Editing a nanobody against FeoA

The target was the Fe2+ transport system protein FeoA, from the Terrabacteria group.

Target sequence: MTLDQLPRASSAVVIALDSAGAERLRLMDLGILPGTEVRADLTSPLGDPTAYLVRGSLIVLRRTQARAIHVELAAT

Starting nanobody, numbered sequentially along the chain: ELQLVESGGGLVQAGGSLTVSCAASGSIASIDLMGWSRQAPGKERELVAEIWDDGEAYYADTVKGRFTISRDNAKNTLYLQMNSLKPEDTAMYYCAAGYVMTRPPSPFDYWGQGTQVTVSG

Folding the sequences together gives this model.
């Protein structure tokens, strides 16, 4: 699944990034790497963007950016 | 640092129209997202419209079809055209701006001081 599909308050583990170039490097610099746990926190009332909790910090992504991030739901 | 200044608020009759504006100035990188929020006395702040740097816009259901958000990226100016105004649209209207792919405390990092819109029946 892609990160934009992650329900609020759910957690997932990053599998892969489809983005390239500067966007890919920026996401990695923010801590969005394969193996990293992410949690969807708050989505704008208007549906975009969404804040994701990554390593204790909130990172705000547009839906199109989150769609380029592949994740697997965390086991409960 | 980015500053936002709203203008164009005032008193208008129900069914009337009004345009509010927001000028962004200061140390400006390309702003990803701009929006309008409003707060009526005794109510929580409500995000009513947002517009992305590519022109994609979203609206709250309470204002769809009546309000139009637009931005002029060359002037870093945001507009909200409000038509068919109702007394319940009376509020302080705040301009907001934000960036994505950053570590902000919220989707909007910068806010104006607000401009009052009053709709009388």
């Amino acid at each position: 699944m892609t990160l934009d599909q992650l329900p609020r308050a759910s957690s997932a583990v990053v599998i892969a990034l489809d983005s390239a170039g500067a966007e890919r490097l920026r996401l990695m610099d923010l801590g969005i790497l394969p193996g990293t746990e992410v949690r969807a926190d708050l989505t704008s009332p208007l549906g975009d963007p969404t804040a994701y909790l990554v390593r204790g910090s909130l990172i705000v992504l547009r839906r199109t950016q989150a769609r380029a991030i592949h994740v697997e739901l965390a086991a409960t | 640092e980015l500053q936002l200044v709203e203008s164009g608020g005032g008193l208008v009759q129900a069914g009337g129209s009004l345009t509010v504006s927001c000028a962004a100035s200061g140390s400006i990188a390309s702003i990803d997202l701009m929006g309008w929020s409003r707060q009526a006395p005794g109510k929580e702040r409500e995000l009513v419209a947002e517009i992305w740097d590519d022109g994609e816009a979203y609206y709250a259901d309470t204002v769809k079809g009546r309000f139009t958000i637009s931005r002029d990226n060359a002037k870093n100016t945001l507009y909200l055209q409000m038509n068919s105004l109702k007394p319940e649209d009376t509020a302080m209207y705040y301009c907001a701006a934000g960036y994505v792919m950053t570590r902000p405390p919220s989707p909007f990092d910068y806010w104006g001081q607000g401009t009052q819109v009053t709709v009388s029946g």

Nothing was measured experimentally; all structures and binding effects were computational predictions.

The first candidate changed Asp53 to Asn and Tyr58 to Trp in the nanobody's CDR2 loop. Its predicted binding fell far short of the reference, meaning the best design so far, here the starting one. Asp53 had grazed the target's Arg62, and Tyr58 had rested against its Leu46. The candidate could not be placed reliably on the target, so the cause was unclear. Both edits were dropped.

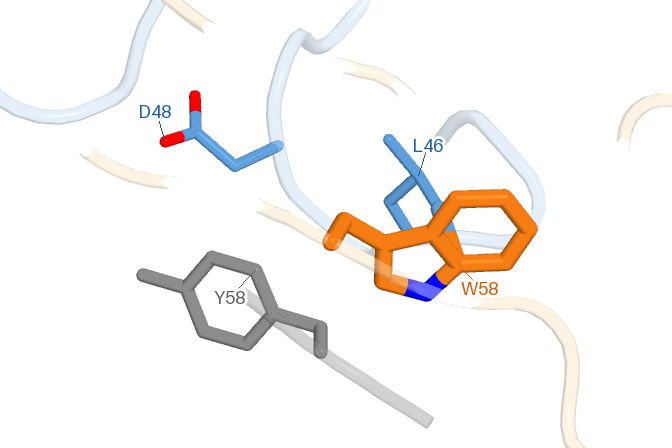
Tyr58 to Trp beside target Leu46 and Asp48, with the old side chain gray, the new one orange and target residues blue. Each close-up shows one of several predicted models, with close polar atoms joined by dashes; only those that persist from model to model count as bonds in the text.

Tyr58 to Asp in CDR2 was paired with Pro107 to Phe in CDR3, and the predicted advantage went to the candidate. Asp58 kept the contact with target Leu46. Where proline had met only the target's Pro49, the broad phenyl ring also covered Leu42, Thr43, Ser44, Thr50, Ala51 and Val60. The binder's Val100 reached target Leu61 as well. Neither edit could be credited alone, and both entered the new reference.

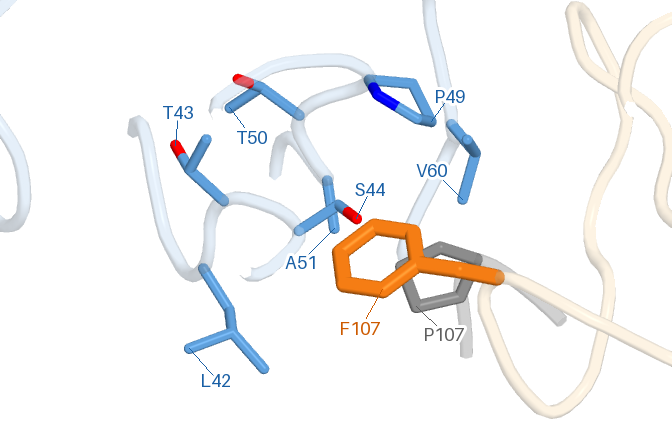
Pro107 to Phe among target Leu42, Ser44, Pro49, Ala51 and Val60.

Changing Tyr59 to Val in CDR2 and Arg103 to Ser in CDR3 was predicted to weaken binding greatly. Tyr59 had only brushed target Leu46, whereas Arg103 had lain against target Leu30 and Ile59 and hydrogen-bonded to the Leu30 backbone. That made arginine the likelier loss, though no dependable model of the complex emerged.

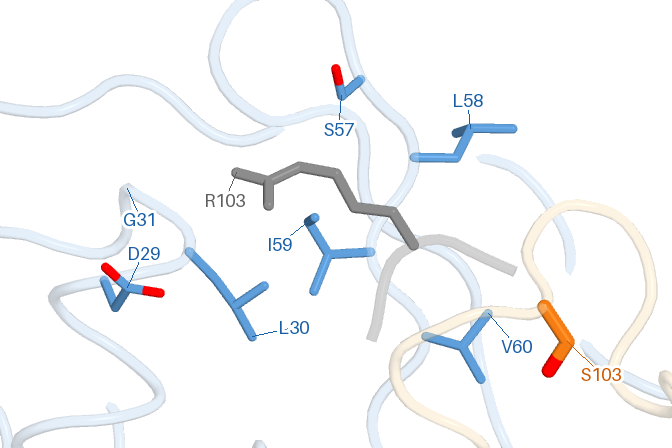
Arg103 to Ser, overlaid on the earlier pose near target Leu30 and Ile59.

With Phe107 to Arg in CDR3, computed affinity declined sharply. The binding geometry was uncertain, but a charged group plausibly suited the largely nonpolar patch around target Pro49, Ala51 and Val60 less well than the ring had. The reference stood.

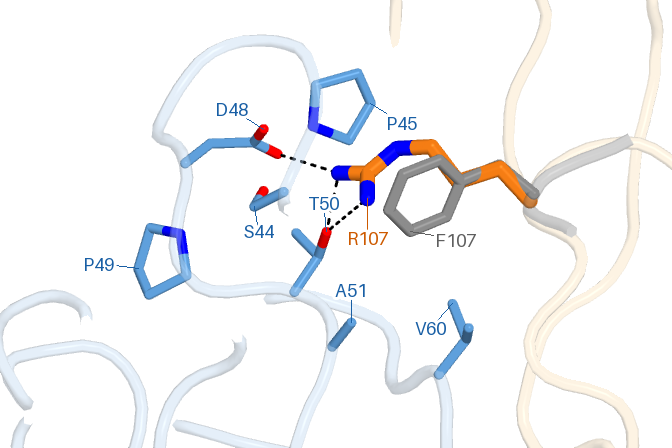
Phe107 to Arg beside target Ser44, Asp48, Pro49 and Val60.

The next edits were Leu33 to Ser in CDR1 and Phe107 to Leu in CDR3, and the modelled hold on the target was much looser. Both original side chains had touched target Pro49. Reducing the hydrophobic cover there may have hurt, but without a trustworthy structure or separate edits, neither could be blamed.

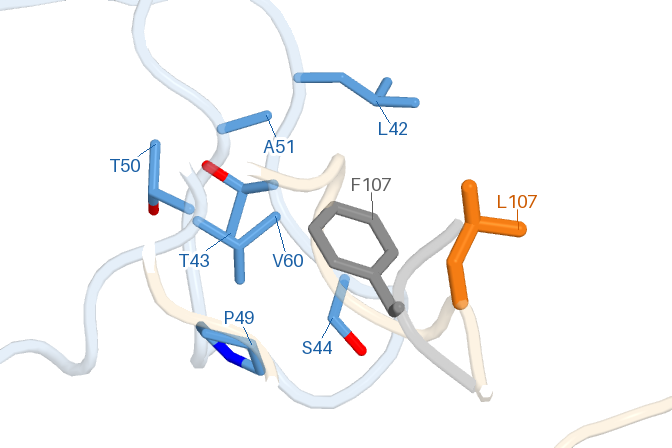
Phe107 to Leu, overlaid on the earlier pose near target Leu42, Pro49 and Val60.

A candidate with Asp54 to Tyr in CDR2 and Arg103 to Trp in CDR3 badly underperformed the reference in predicted binding. Asp54 had formed a salt bridge with target Arg62, and Arg103 had engaged target Leu30 and Ile59. Bulky, neutral aromatics replaced both charges, but where they would sit remained unresolved.

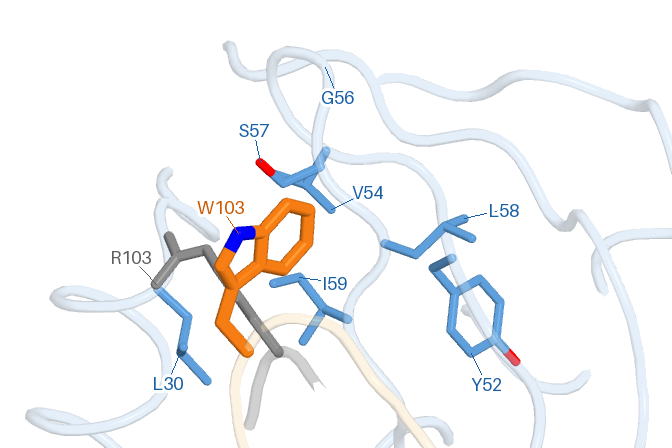
Arg103 to Trp, overlaid on the earlier pose near target Leu30, Ser57 and Ile59.

When Arg103 to Ser was tried alone, the predicted advantage lay heavily with the reference. The short serine gave up target Leu30 and Ile59 and scarcely reached Val60. The binder's Met101 lost its contact with target Glu23 and its hydrogen bond to Arg26, while the binder's Asp58 came near the like-charged target Asp48. Arginine's long side chain therefore seemed to help seat the wider interface.

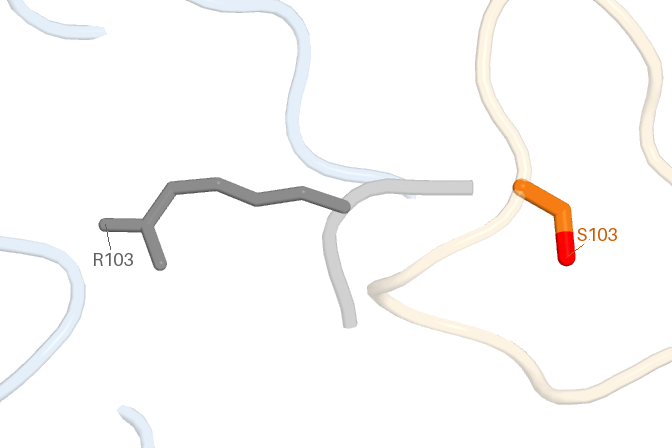
Arg103 to Ser, with the old binder overlaid on the new pose and no target residue near enough to draw.

Glu50 to Gln in CDR2 strengthened predicted binding. Both residues leaned on target Leu46, but glutamine added a hydrogen bond to the backbone of target Asp48. An amide can donate a hydrogen bond where a carboxylate cannot, and removing a negative charge near an aspartate probably helped too. This candidate became the reference.

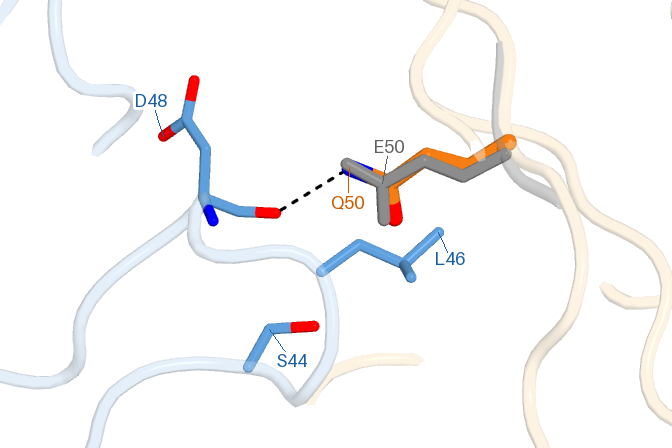
Glu50 to Gln beside target Ser44, Leu46 and Asp48.

With Pro104 to Ser in CDR3, computed affinity improved. Proline had rested on target Val60; serine instead made a backbone-to-backbone hydrogen bond with Leu58, in a target strand. The neighboring Arg103 also gained contact with target Ser57. Proline is rigid and lacks a backbone NH, so replacing it may have let the loop pair more fully with the strand. The edit was carried forward.

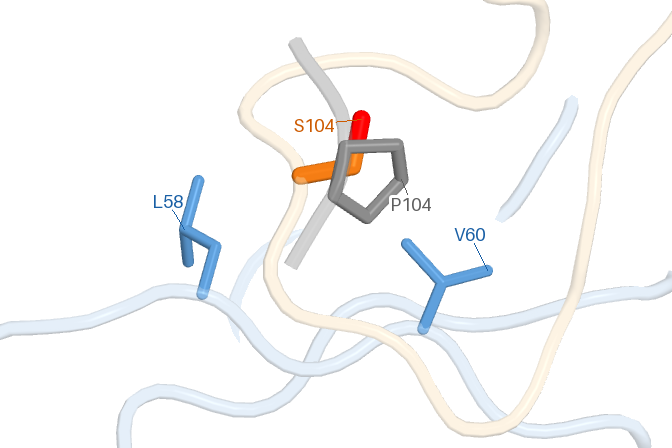
Pro104 to Ser beside target Leu58 and Val60.

The next edit was Trp52 to Thr in CDR2, and the expected hold was far looser. The indole had spanned target Asp48, Pro49 and Arg62, while threonine reached only Arg62. A new hydrogen bond from the binder's Gln50 to target Ser44 apparently could not make up for the lost surface.

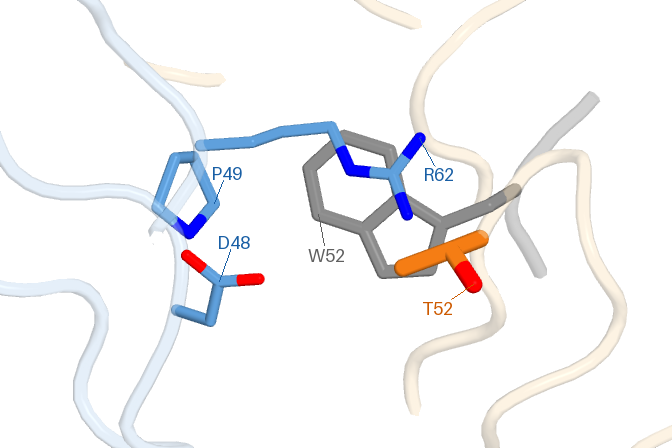
Trp52 to Thr beside target Asp48, Pro49 and Arg62.

Phe107 to Arg, tried on the updated reference, trailed it by a wide margin in predicted binding. Of the ring's target contacts, arginine kept only Ser44 and Pro49, and the binder's Arg103 lost its hydrogen bond to target Leu30. The new charge found no salt bridge, which probably made it costly to accommodate.

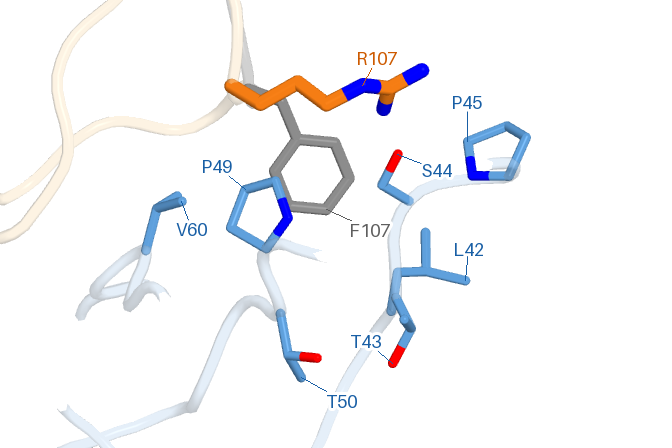
Phe107 to Arg among target Leu42, Ser44, Pro49 and Val60.

For Trp52 to Gln with Tyr59 to Ser, both in CDR2, the prediction strongly favored the reference. Position 59 still only skimmed target Leu46. Gln52 hydrogen-bonded to target Asp48 and Arg62 but left Pro49. The binder's Asp54 and Glu56 lost their salt bridges to Arg62, although its Asp32 gained one. The new polar contacts seemed a poor trade, but the edits were not separated.

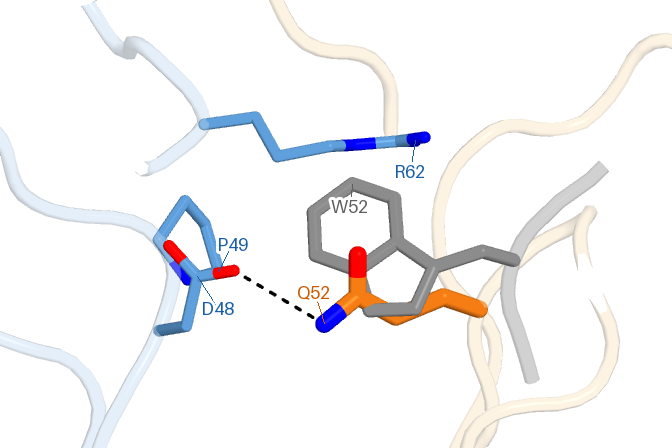
Trp52 to Gln beside target Asp48, Pro49 and Arg62.

Pro105 to Met in CDR3 left predicted binding essentially unchanged. Either residue made only glancing contact with target Leu58, so the longer side chain apparently had little to grip. The hydrogen bond from the binder's Arg103 to target Leu30 disappeared at no evident cost. The reference was retained.

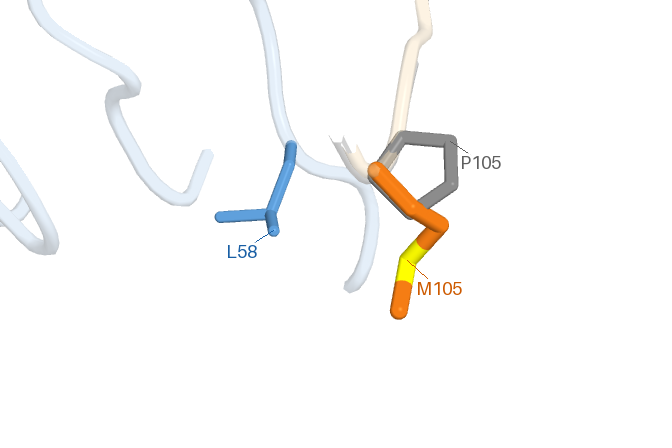
Pro105 to Met beside target Leu58.

With Phe107 to Pro, a return to the starting residue, computed affinity was on par with the reference. Proline touched only target Pro49 and Val60, and the binder's Leu33, Val100 and Arg103 also lost interactions, so the contacts did not explain the tie. The earlier gain may have owed something to Asp58, although the surrounding sequence had since changed. Phe107 stayed.

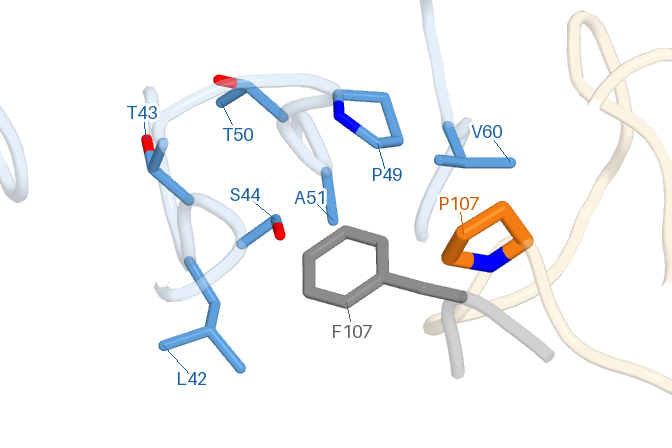
Phe107 to Pro among target Leu42, Ser44, Pro49 and Val60.

Another candidate combined Gln50 to Glu in CDR2 with Met101 to Trp in CDR3, and its predicted grip was much looser. Glutamate restored the negative charge and lost the hydrogen bond to target Asp48. Tryptophan kept methionine's contacts with target Glu23, Arg26, Leu27 and Gln65, along with its backbone hydrogen bonds. Undoing a favorable edit probably contributed, while any cost of the larger ring remained unknown.

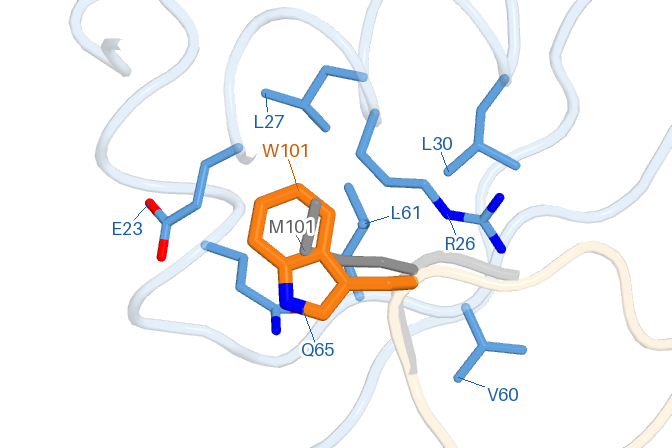
Met101 to Trp among target Glu23, Arg26, Leu27, Val60 and Gln65.

The Phe107 to Val candidate underperformed the reference in modelled binding. Valine touched only target Pro49. Lost coverage alone was a weak explanation, since proline had been tolerated; valine's branching close to the backbone may have fitted this loop poorly.

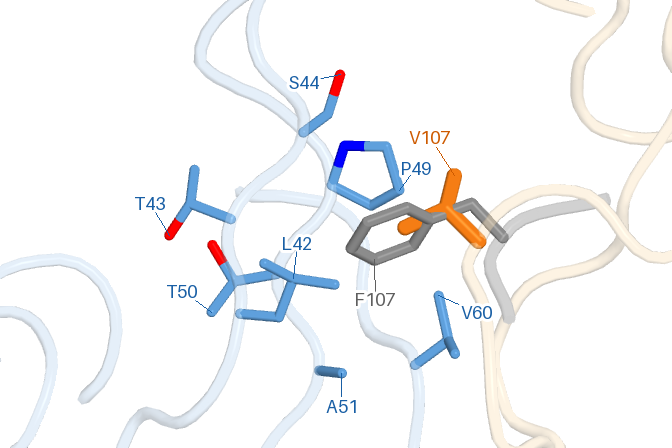
Phe107 to Val among target Leu42, Ser44, Pro49 and Val60.

Setting Asp54 to Trp in CDR2 against the reference gave the reference a large predicted advantage. Tryptophan lay against target Arg62 but could not pair with its charge. The binder's Glu56 also lost its salt bridge there, and its Arg103 lost the hydrogen bond to target Leu30. Arg62 appeared to prefer acidic partners to added bulk.

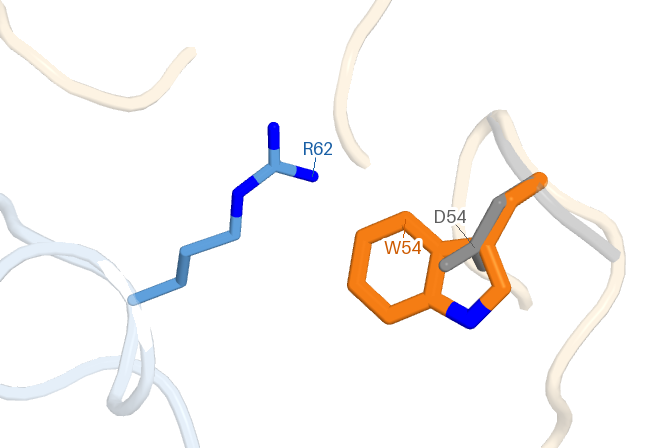
Asp54 to Trp beside target Arg62.

Phe107 to Ala left computed binding about the same, and the reference was kept. Alanine hardly reached target Pro49 and Val60. The binder's Met101 gained target Leu61, while its Arg103 lost target Ser57 and the Leu30 hydrogen bond. The tie again suggested that the ring contributed less than its broad footprint implied.

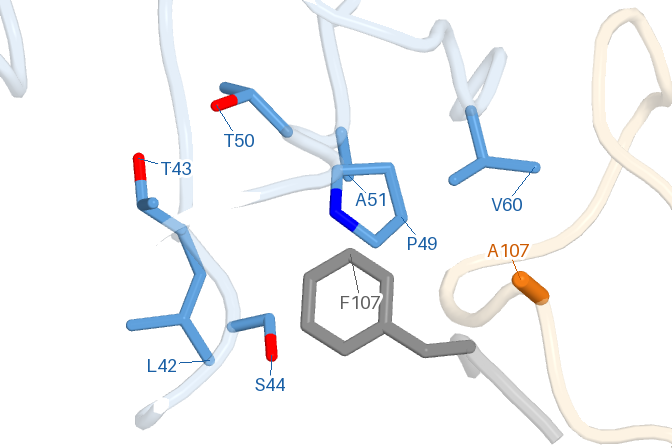
Phe107 to Ala among target Leu42, Ser44, Pro49 and Val60.

The best design overall carried Glu50 to Gln, Tyr58 to Asp, Pro104 to Ser and Pro107 to Phe. It was predicted to bind far better than the start, with a confidently modelled interface.

Final sequence: ELQLVESGGGLVQAGGSLTVSCAASGSIASIDLMGWSRQAPGKERELVAQIWDDGEADYADTVKGRFTISRDNAKNTLYLQMNSLKPEDTAMYYCAAGYVMTRSPSFFDYWGQGTQVTVSG

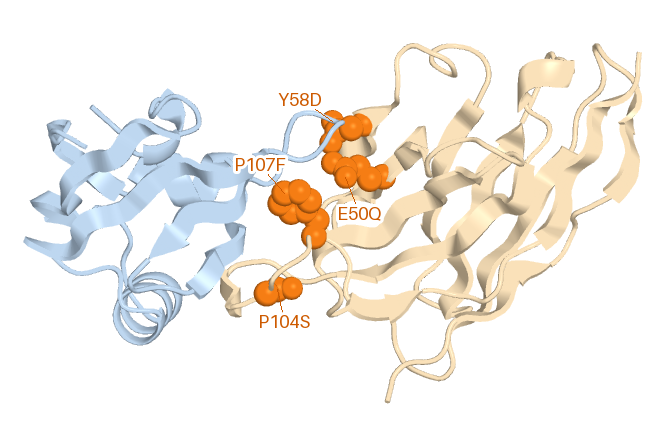
The final complex, with the target pale blue, the binder pale orange and side chains that differ from the start as orange spheres.

Against FeoA, the predictions favored a CDR2 with a broad aromatic at 52 over the target's Asp48, Pro49 and Arg62, acidic residues at 54 and 56 facing Arg62, and a neutral hydrogen-bond donor at 50. In CDR3, they favored a backbone able to pair with the target's strand, as Met101 and Thr102 did with target Val60 and Ser104 did with target Leu58. Met101 also lay against the target's helical surface, and the long Arg103 reached across target Leu30 and Ile59, although its hydrogen bond to Leu30 seemed dispensable.

Binder position 107 accepted Phe, Pro or Ala, so more contact there did not reliably mean better predicted binding. The predictions argued against Val and especially Arg at that position, and against shrinking Trp52 or Arg103, trading Asp54 for an aromatic, or keeping glutamate at 50 or proline at 104.